Biochemist: Our target is a viral endolysin, with this sequence: MTALKNTVMAAVAAAGLTGAFTLVDRFEWTGKETRTYVDPVGVATICRGHTGPLTKKGSATLAECDDATLKDLLTAQKVVRSCTTVPMTPGEMNAWTSFAFNVGPGRAGVKDGFCRLKNGRIPTHIAYIESHQPVKACGMLMSWTMPGTSVHSGLKKRREAEMALCLSDLR

The starting binder is a nanobody: QVQLVESGGGLVQSGDSLRLSCTASGRSSSFLLMGWYRQAPGKRRELVADIFDSGSANYADSVKGRFTISRDNTKDTVYLQMNSLKPEDTAVYYCNALGSRDLDFYWGKGTQVTVSS

Folding the sequences together gives this model.
């Protein structure tokens, strides 16, 4: 019986986050890491990049990994809502939630992210969202691929998938 | 200015194949995303398939395994190979493209595909 797994996926659907969950599952879980490991910068990590309390258990079931992913997606969705005011289609919300899950909110002086750039400026995708230009905003995902690095080709594929989802209700 | 011109539509029987093409005129390859939408009478326009300039393709569930999208970036042309056609595939098929620089959508005028049972 997979009752917990069915309950978690029902909660994902009820939150309107099935699209975001699918993207995170596709791009964050290559080795099916159900045991705690240390990532390249020294952070205890499990499942789909989760760094929360579950990492202290040493291992997790698939259902526990799914639940941790849902909680992280809900946090990312709160990030998206915290710095935008224009209503979004389901495709937009899922795409931006997946993006915020991946890159975080950003912080002036520290790092680029969904809400803020390292240089303190508002990212171009936020400006497009808030001026009712969602197609242009979706297109800005393709600027988040880290050209010239070893992760570029993987990020490009991820941003293409996020952009396709972002546009899916806008055409 | 950009114009998208579709060709290859027509009337066919259930189980037949068709190949649609769409060529952008007025500029060379500047399209991040090209693809096909369709609209049957009384229904909403829906995505059939699209393809990035990288070759990454997406398909609607209803056409997976039957339709194949491809593009030739040197000709600014996108193709839709439609196999095992069903009466439910009857619709006007619209070419669509997203400009890489302006991030705006362009639409063709559409080509009719009719599949008789």
């Amino acid at each position: 019986m997979t009752a917990l797994k069915n309950t978690v996926m029902a909660a994902v659907a009820a939150a309107g986050l099935t699209g975001a969950f699918t993207l995170v599952d596709r791009f964050e879980w290559t080795g099916k890491e159900t045991r705690t490991y240390v990532d390249p910068v020294g952070v205890a990590t499990i499942c789909r990049g989760h760094t929360g309390p579950l990492t202290k258990k040493g291992s997790a079931t698939l259902a526990e990994c799914d639940d941790a992913t849902l909680k992280d997606l809900l946090t990312a969705q709160k990030v998206v809502r915290s710095c935008t005011t224009v209503p979004m289609t389901p495709g937009e919300m899922n795409a931006w939630t997946s993006f915020a899950f991946n890159v975080g909110p950003g912080r002036a002086g520290v790092k680029d992210g969904f809400c803020r750039l390292k240089n303190g400026r508002i990212p171009t995708h936020i400006a497009y969202i808030e001026s009712h230009q969602p197609v242009k905003a979706c297109g800005m995902l393709m600027s988040w691929t880290m050209p010239g690095t070893s992760v570029h080709s993987g990020l490009k594929k991820r941003r293409e998938a996020e952009m396709a989802l972002c546009l899916s209700d806008l055409r | 200015q950009v114009q998208l011109v579709e060709s290859g539509g027509g009337l066919v029987q259930s189980g037949d194949s068709l190949r649609l093409s769409c060529t952008a005129s007025g500029r060379s390859s500047s399209f991040l995303l090209m693809g096909w939408y369709r609209q049957a009478p009384g229904k909403r326009r829906e995505l059939v398939a699209d393809i990035f300039d990288s070759g990454s393709a997406n398909y609607a569930d209803s056409v997976k395994g039957r339709f194949t999208i491809s593009r030739d970036n040197t000709k600014d042309t996108v193709y839709l190979q439609m196999n095992s056609l069903k009466p439910e595939d009857t619709a006007v098929y619209y070419c669509n493209a997203l400009g890489s620089r302006d991030l705006d959508f362009y639409w063709g005028k559409g080509t009719q595909v009719t599949v008789s049972s």

Where do they meet?

Structural biologist: On a mostly helical patch of the target, where V135, G139, M142, M163 and L167 offer nonpolar surface alongside the charged K136, E160 and R171. Numbering is sequential along each chain, not by an antibody scheme. All structures and changes in binding here are computed, not measured.

Biochemist: Take the starting nanobody as the reference. Would swapping it for the CDR3 variant D102->S improve our hit?

Structural biologist: No, it's predicted to be a lateral change, so the reference stays. Binder D102 hydrogen-bonds to target K136 through its backbone, and serine does the same. That probably explains why the carboxylate is dispensable.

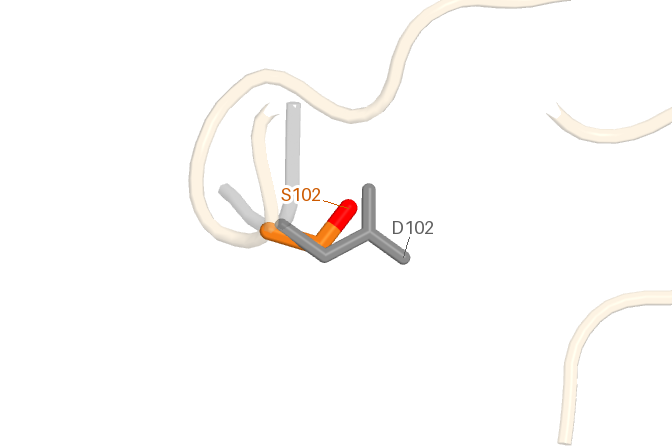
D102->S, with the old side chain gray and the new one orange; target residues, blue in close-ups, are too distant to appear here. Dashes in these pictures mark polar contacts in a single prediction; a bond that most other predictions lack is treated as absent in the text.

Biochemist: Is L103->Q, next along CDR3, an upgrade?

Structural biologist: No, it's a large predicted downgrade. Leucine rests against target K136 and G139, whereas glutamine only grazes them and V135. Binder D102 and D104 also lose their bonds to K136, and binder L32 leaves target M142. Glycine has no side chain, so it may leave a hollow that suits leucine better than a polar amide.

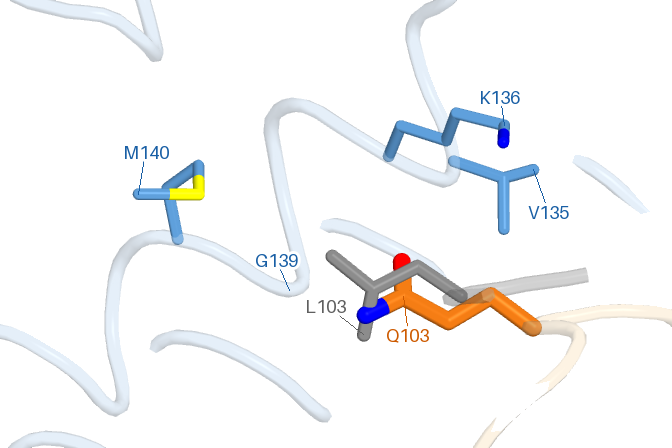
L103->Q beside target V135, K136, G139 and M140.

Biochemist: Is S56->K, in CDR2, expected to enhance or reduce affinity?

Structural biologist: It's expected to reduce it. The serine's hydrogen bond to target E160 disappears. Lysine could in principle pair with that glutamate, but it ends up near target R26, where the positive charges likely repel.

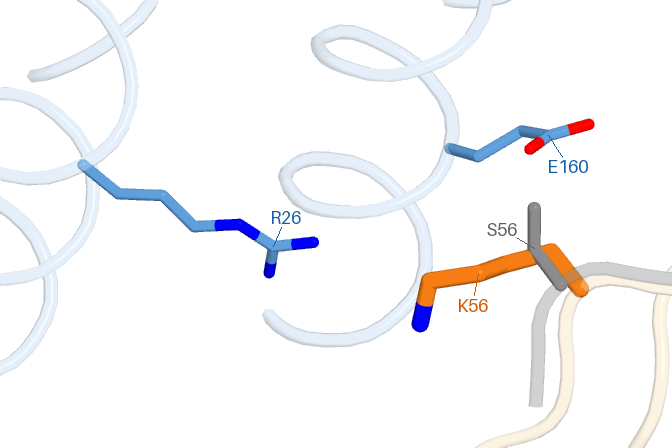
S56->K with target R26 and E160.

Biochemist: True or false: compared with the reference, L103->V changes binding very little.

Structural biologist: False; predicted binding deteriorates. Valine touches target V135 and K136 but gives up G139, and binder L32 again loses target M142. Being nonpolar seems insufficient here, since valine is a carbon shorter and apparently lacks leucine's reach.

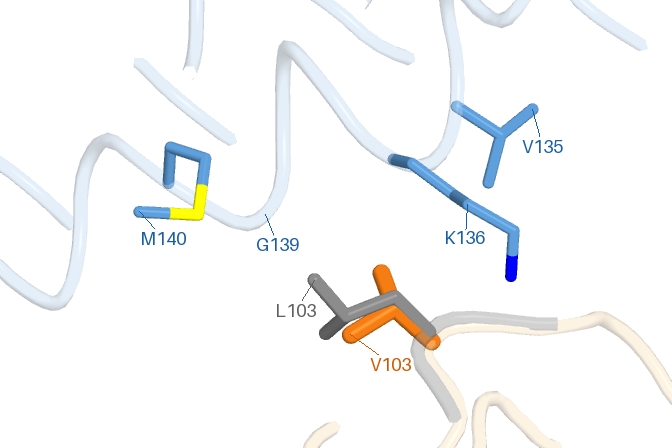
L103->V near target V135, K136, G139 and M140.

Biochemist: Evaluate L103->N: better binder, worse binder, or equivalent?

Structural biologist: A far worse binder, by prediction. This candidate has no reliable placement on the target, so I can't describe its contacts. Asparagine is roughly leucine's size but polar, suggesting that the surface at target K136 and G139 prefers hydrocarbon.

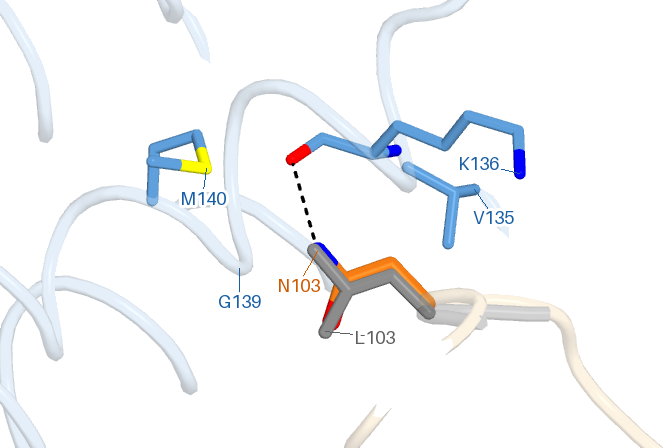
L103->N with target V135, K136, G139 and M140.

Biochemist: Would the CDR2 swap S54->H improve on the reference?

Structural biologist: No, it's a major predicted setback. Binder S54 hydrogen-bonds to target E160, and with histidine the binding arrangement becomes uncertain. Perhaps the ring cannot fit where the small hydroxyl sits.

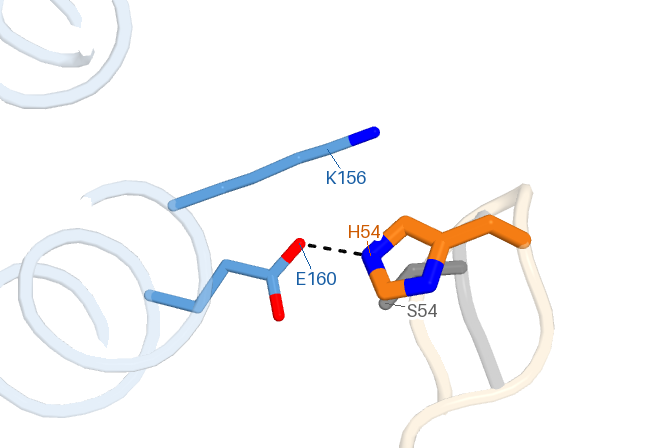
S54->H beside target K156 and E160.

Biochemist: Is L98->Q, in CDR3, an upgrade for binding?

Structural biologist: No, it's modelled as a downgrade. Leucine lies against target M163. Glutamine instead hydrogen-bonds to the backbone of target V135, while binder D102 loses its bond to target K136. The new polar contact apparently doesn't repay those losses.

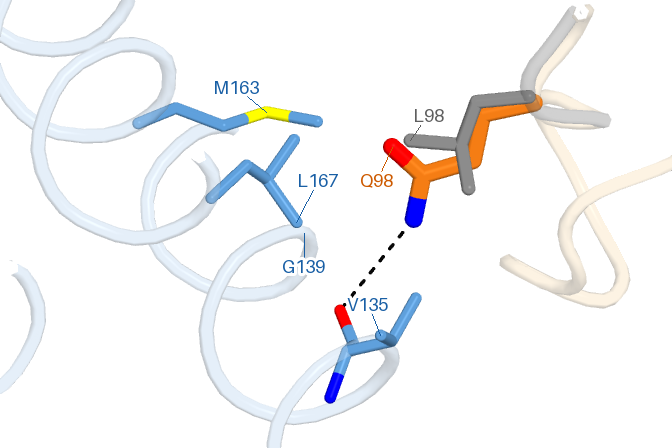
L98->Q among target V135, G139, M163 and L167.

Biochemist: Should we expect S54->I to be affinity-enhancing or affinity-reducing?

Structural biologist: Expect it to be strongly reducing. Isoleucine has no hydroxyl to offer target E160, and no trustworthy arrangement of the complex emerges. Taken with histidine, this suggests the position needs a small hydrogen-bond donor.

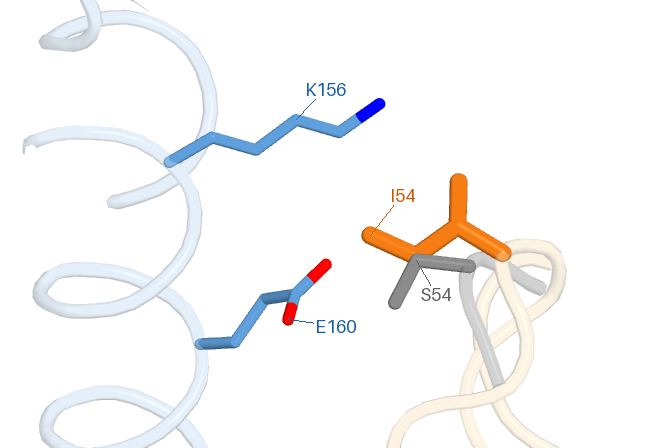
S54->I with target K156 and E160.

Biochemist: True or false: F105->M, in CDR3, makes little difference to binding.

Structural biologist: False; predicted binding improves, and this candidate becomes the reference. Phenylalanine contacts target V135, L167 and R171, while methionine keeps only V135 and R171. A flexible chain may settle more comfortably than a rigid ring, but the contacts alone don't explain the gain.

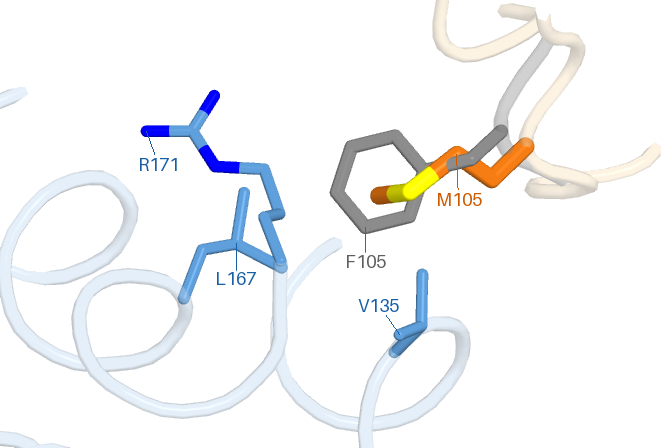
F105->M beside target V135, L167 and R171.

Biochemist: With M105 in place, is the S56->K candidate better, worse, or equivalent?

Structural biologist: Predicted to be far worse. Lysine again trades the bond with target E160 for a position near target R26. This time target R171 also loses its hydrogen bond to binder Y37, its salt bridge to D50 and its packing with M105, which may account for the heavier penalty.

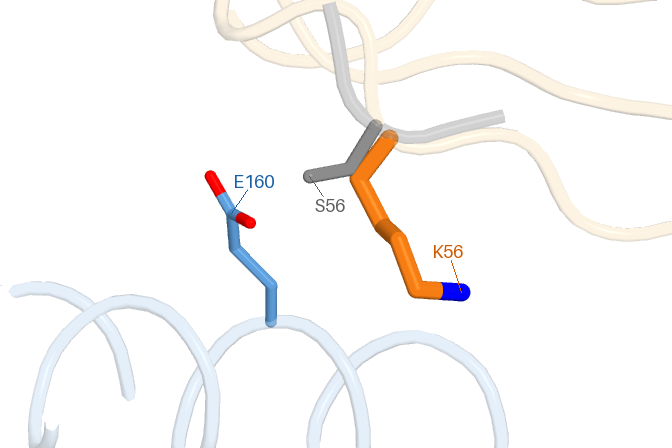
S56->K with target E160.

Biochemist: Would replacing the reference with its D50->M variant, in CDR2, improve our hit?

Structural biologist: Yes, it's a predicted improvement, so the reference now carries D50->M + F105->M. Aspartate's salt bridge to target R171 gives way to methionine packing against target A164. Binder N58 also gains contact with A164, and framework L47 with target S168. Meanwhile, binder Y37 and M105 let go of R171, and binder R44 brings a like charge near it. The added packing plausibly outweighs all that, particularly as aspartate is costly to strip of water.

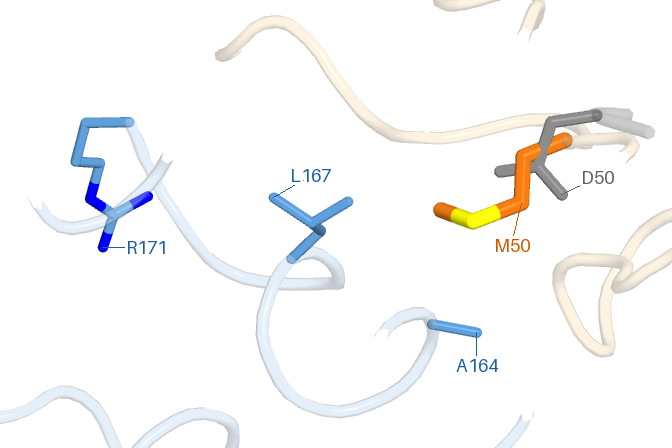
D50->M near target A164, L167 and R171.

Biochemist: Is L103->V an upgrade over this reference?

Structural biologist: No, it's a steep computed downgrade. Leucine now spans target K136, G139 and M140, and valine retains only K136. With leucine covering more surface, shortening it seems to cost more than before.

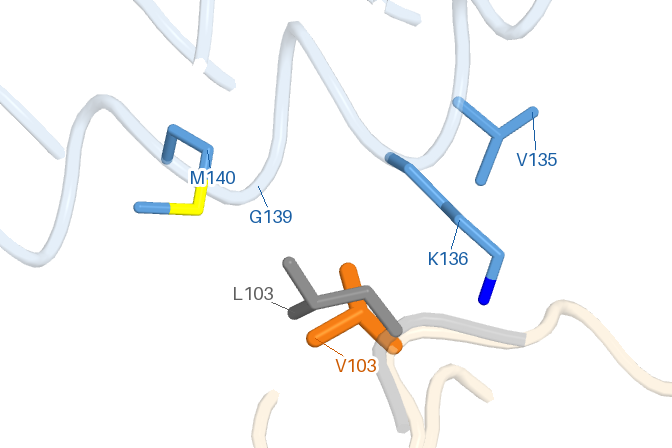
L103->V beside target V135, K136, G139 and M140.

Biochemist: Is D104->F, in CDR3, expected to raise or lower affinity?

Structural biologist: It's expected to do neither, so the reference keeps aspartate. The salt bridge to target K136 goes, as does binder D102's backbone bond to it, and phenylalanine finds no lasting partner. Those polar links apparently add little overall, perhaps because water competes for them.

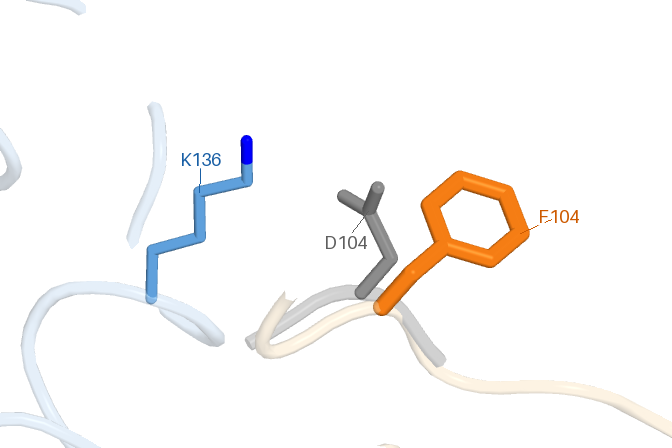
D104->F with target K136.

Biochemist: True or false: F52->N, in CDR2, leaves binding much as it is.

Structural biologist: False; modelled binding deteriorates sharply. The phenyl ring lies across target E160, M163 and A164, an area that small, polar asparagine probably cannot cover. Its own contacts are unclear, because this candidate can't be positioned with confidence.

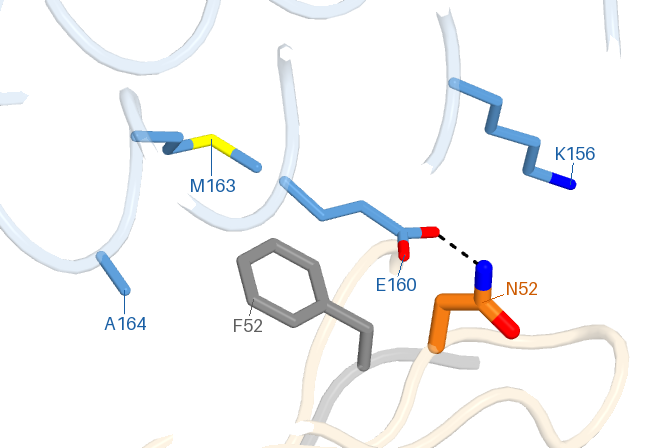
F52->N among target K156, E160, M163 and A164.

Biochemist: And F52->H: better binder, worse binder, or equivalent?

Structural biologist: A much worse binder in the predictions. Histidine touches target E160 and hydrogen-bonds to its backbone, but loses M163 and A164. New contacts from binder Y37 and M50 to target L167 don't compensate. Both swaps at this position point to a need for a broad nonpolar face.

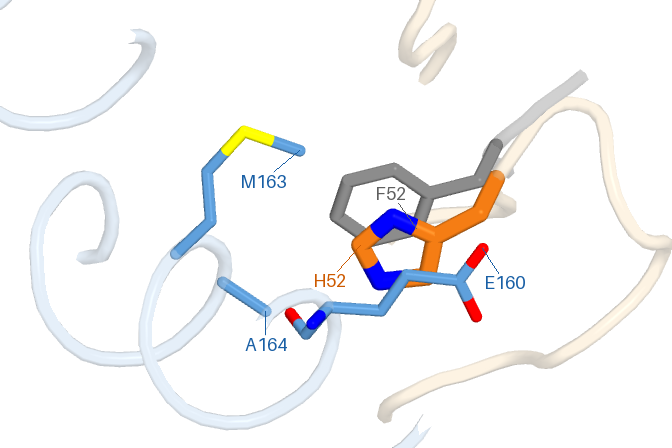
F52->H beside target E160, M163 and A164.

Biochemist: Would L33->A, in CDR1, improve on the reference?

Structural biologist: No, it's computed as a lateral change and isn't kept. Leucine only brushes target M163 and L167, so there is probably little to lose when alanine falls out of reach. Binder Y37 gains a hydrogen bond to target L167's backbone, binder L47 gains contacts with target A164 and S168's backbone, and binder R44 is no longer near target R171, all without clear benefit.

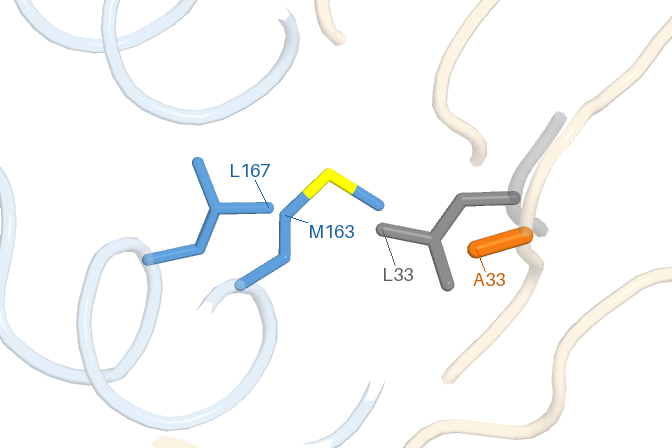
L33->A with target M163 and L167.

Biochemist: Which design comes out best overall?

Structural biologist: D50->M + F105->M, which is predicted to bind far better than the starting nanobody and has a confidently modelled interface. Its sequence is: QVQLVESGGGLVQSGDSLRLSCTASGRSSSFLLMGWYRQAPGKRRELVAMIFDSGSANYADSVKGRFTISRDNTKDTVYLQMNSLKPEDTAVYYCNALGSRDLDMYWGKGTQVTVSS

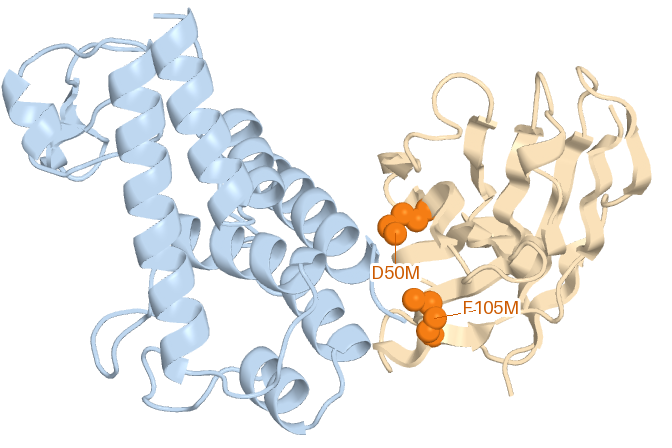
The final complex, with the target pale blue, the binder pale orange, and the side chains from D50->M + F105->M as orange spheres.

Biochemist: So what does this target want from a binder?

Structural biologist: The predictions favor well-fitted nonpolar side chains over its helices: binder F52 across target E160, M163 and A164, binder L98 by target M163, and binder L103 reaching target K136, G139 and M140. They prefer methionine to the starting residues at binder positions 50 and 105, against target A164 and V135 respectively. They also favor small hydroxyl side chains at 54 and 56 to hydrogen-bond with target E160.

The salt bridges to target K136 and R171 appear expendable, and binder positions 33, 102 and 104 each tolerate the swap tried. The predictions argue against polar replacements at 52, 98 and 103, a shorter chain at 103, bulk at 54, and a positive charge at 56 near target R26.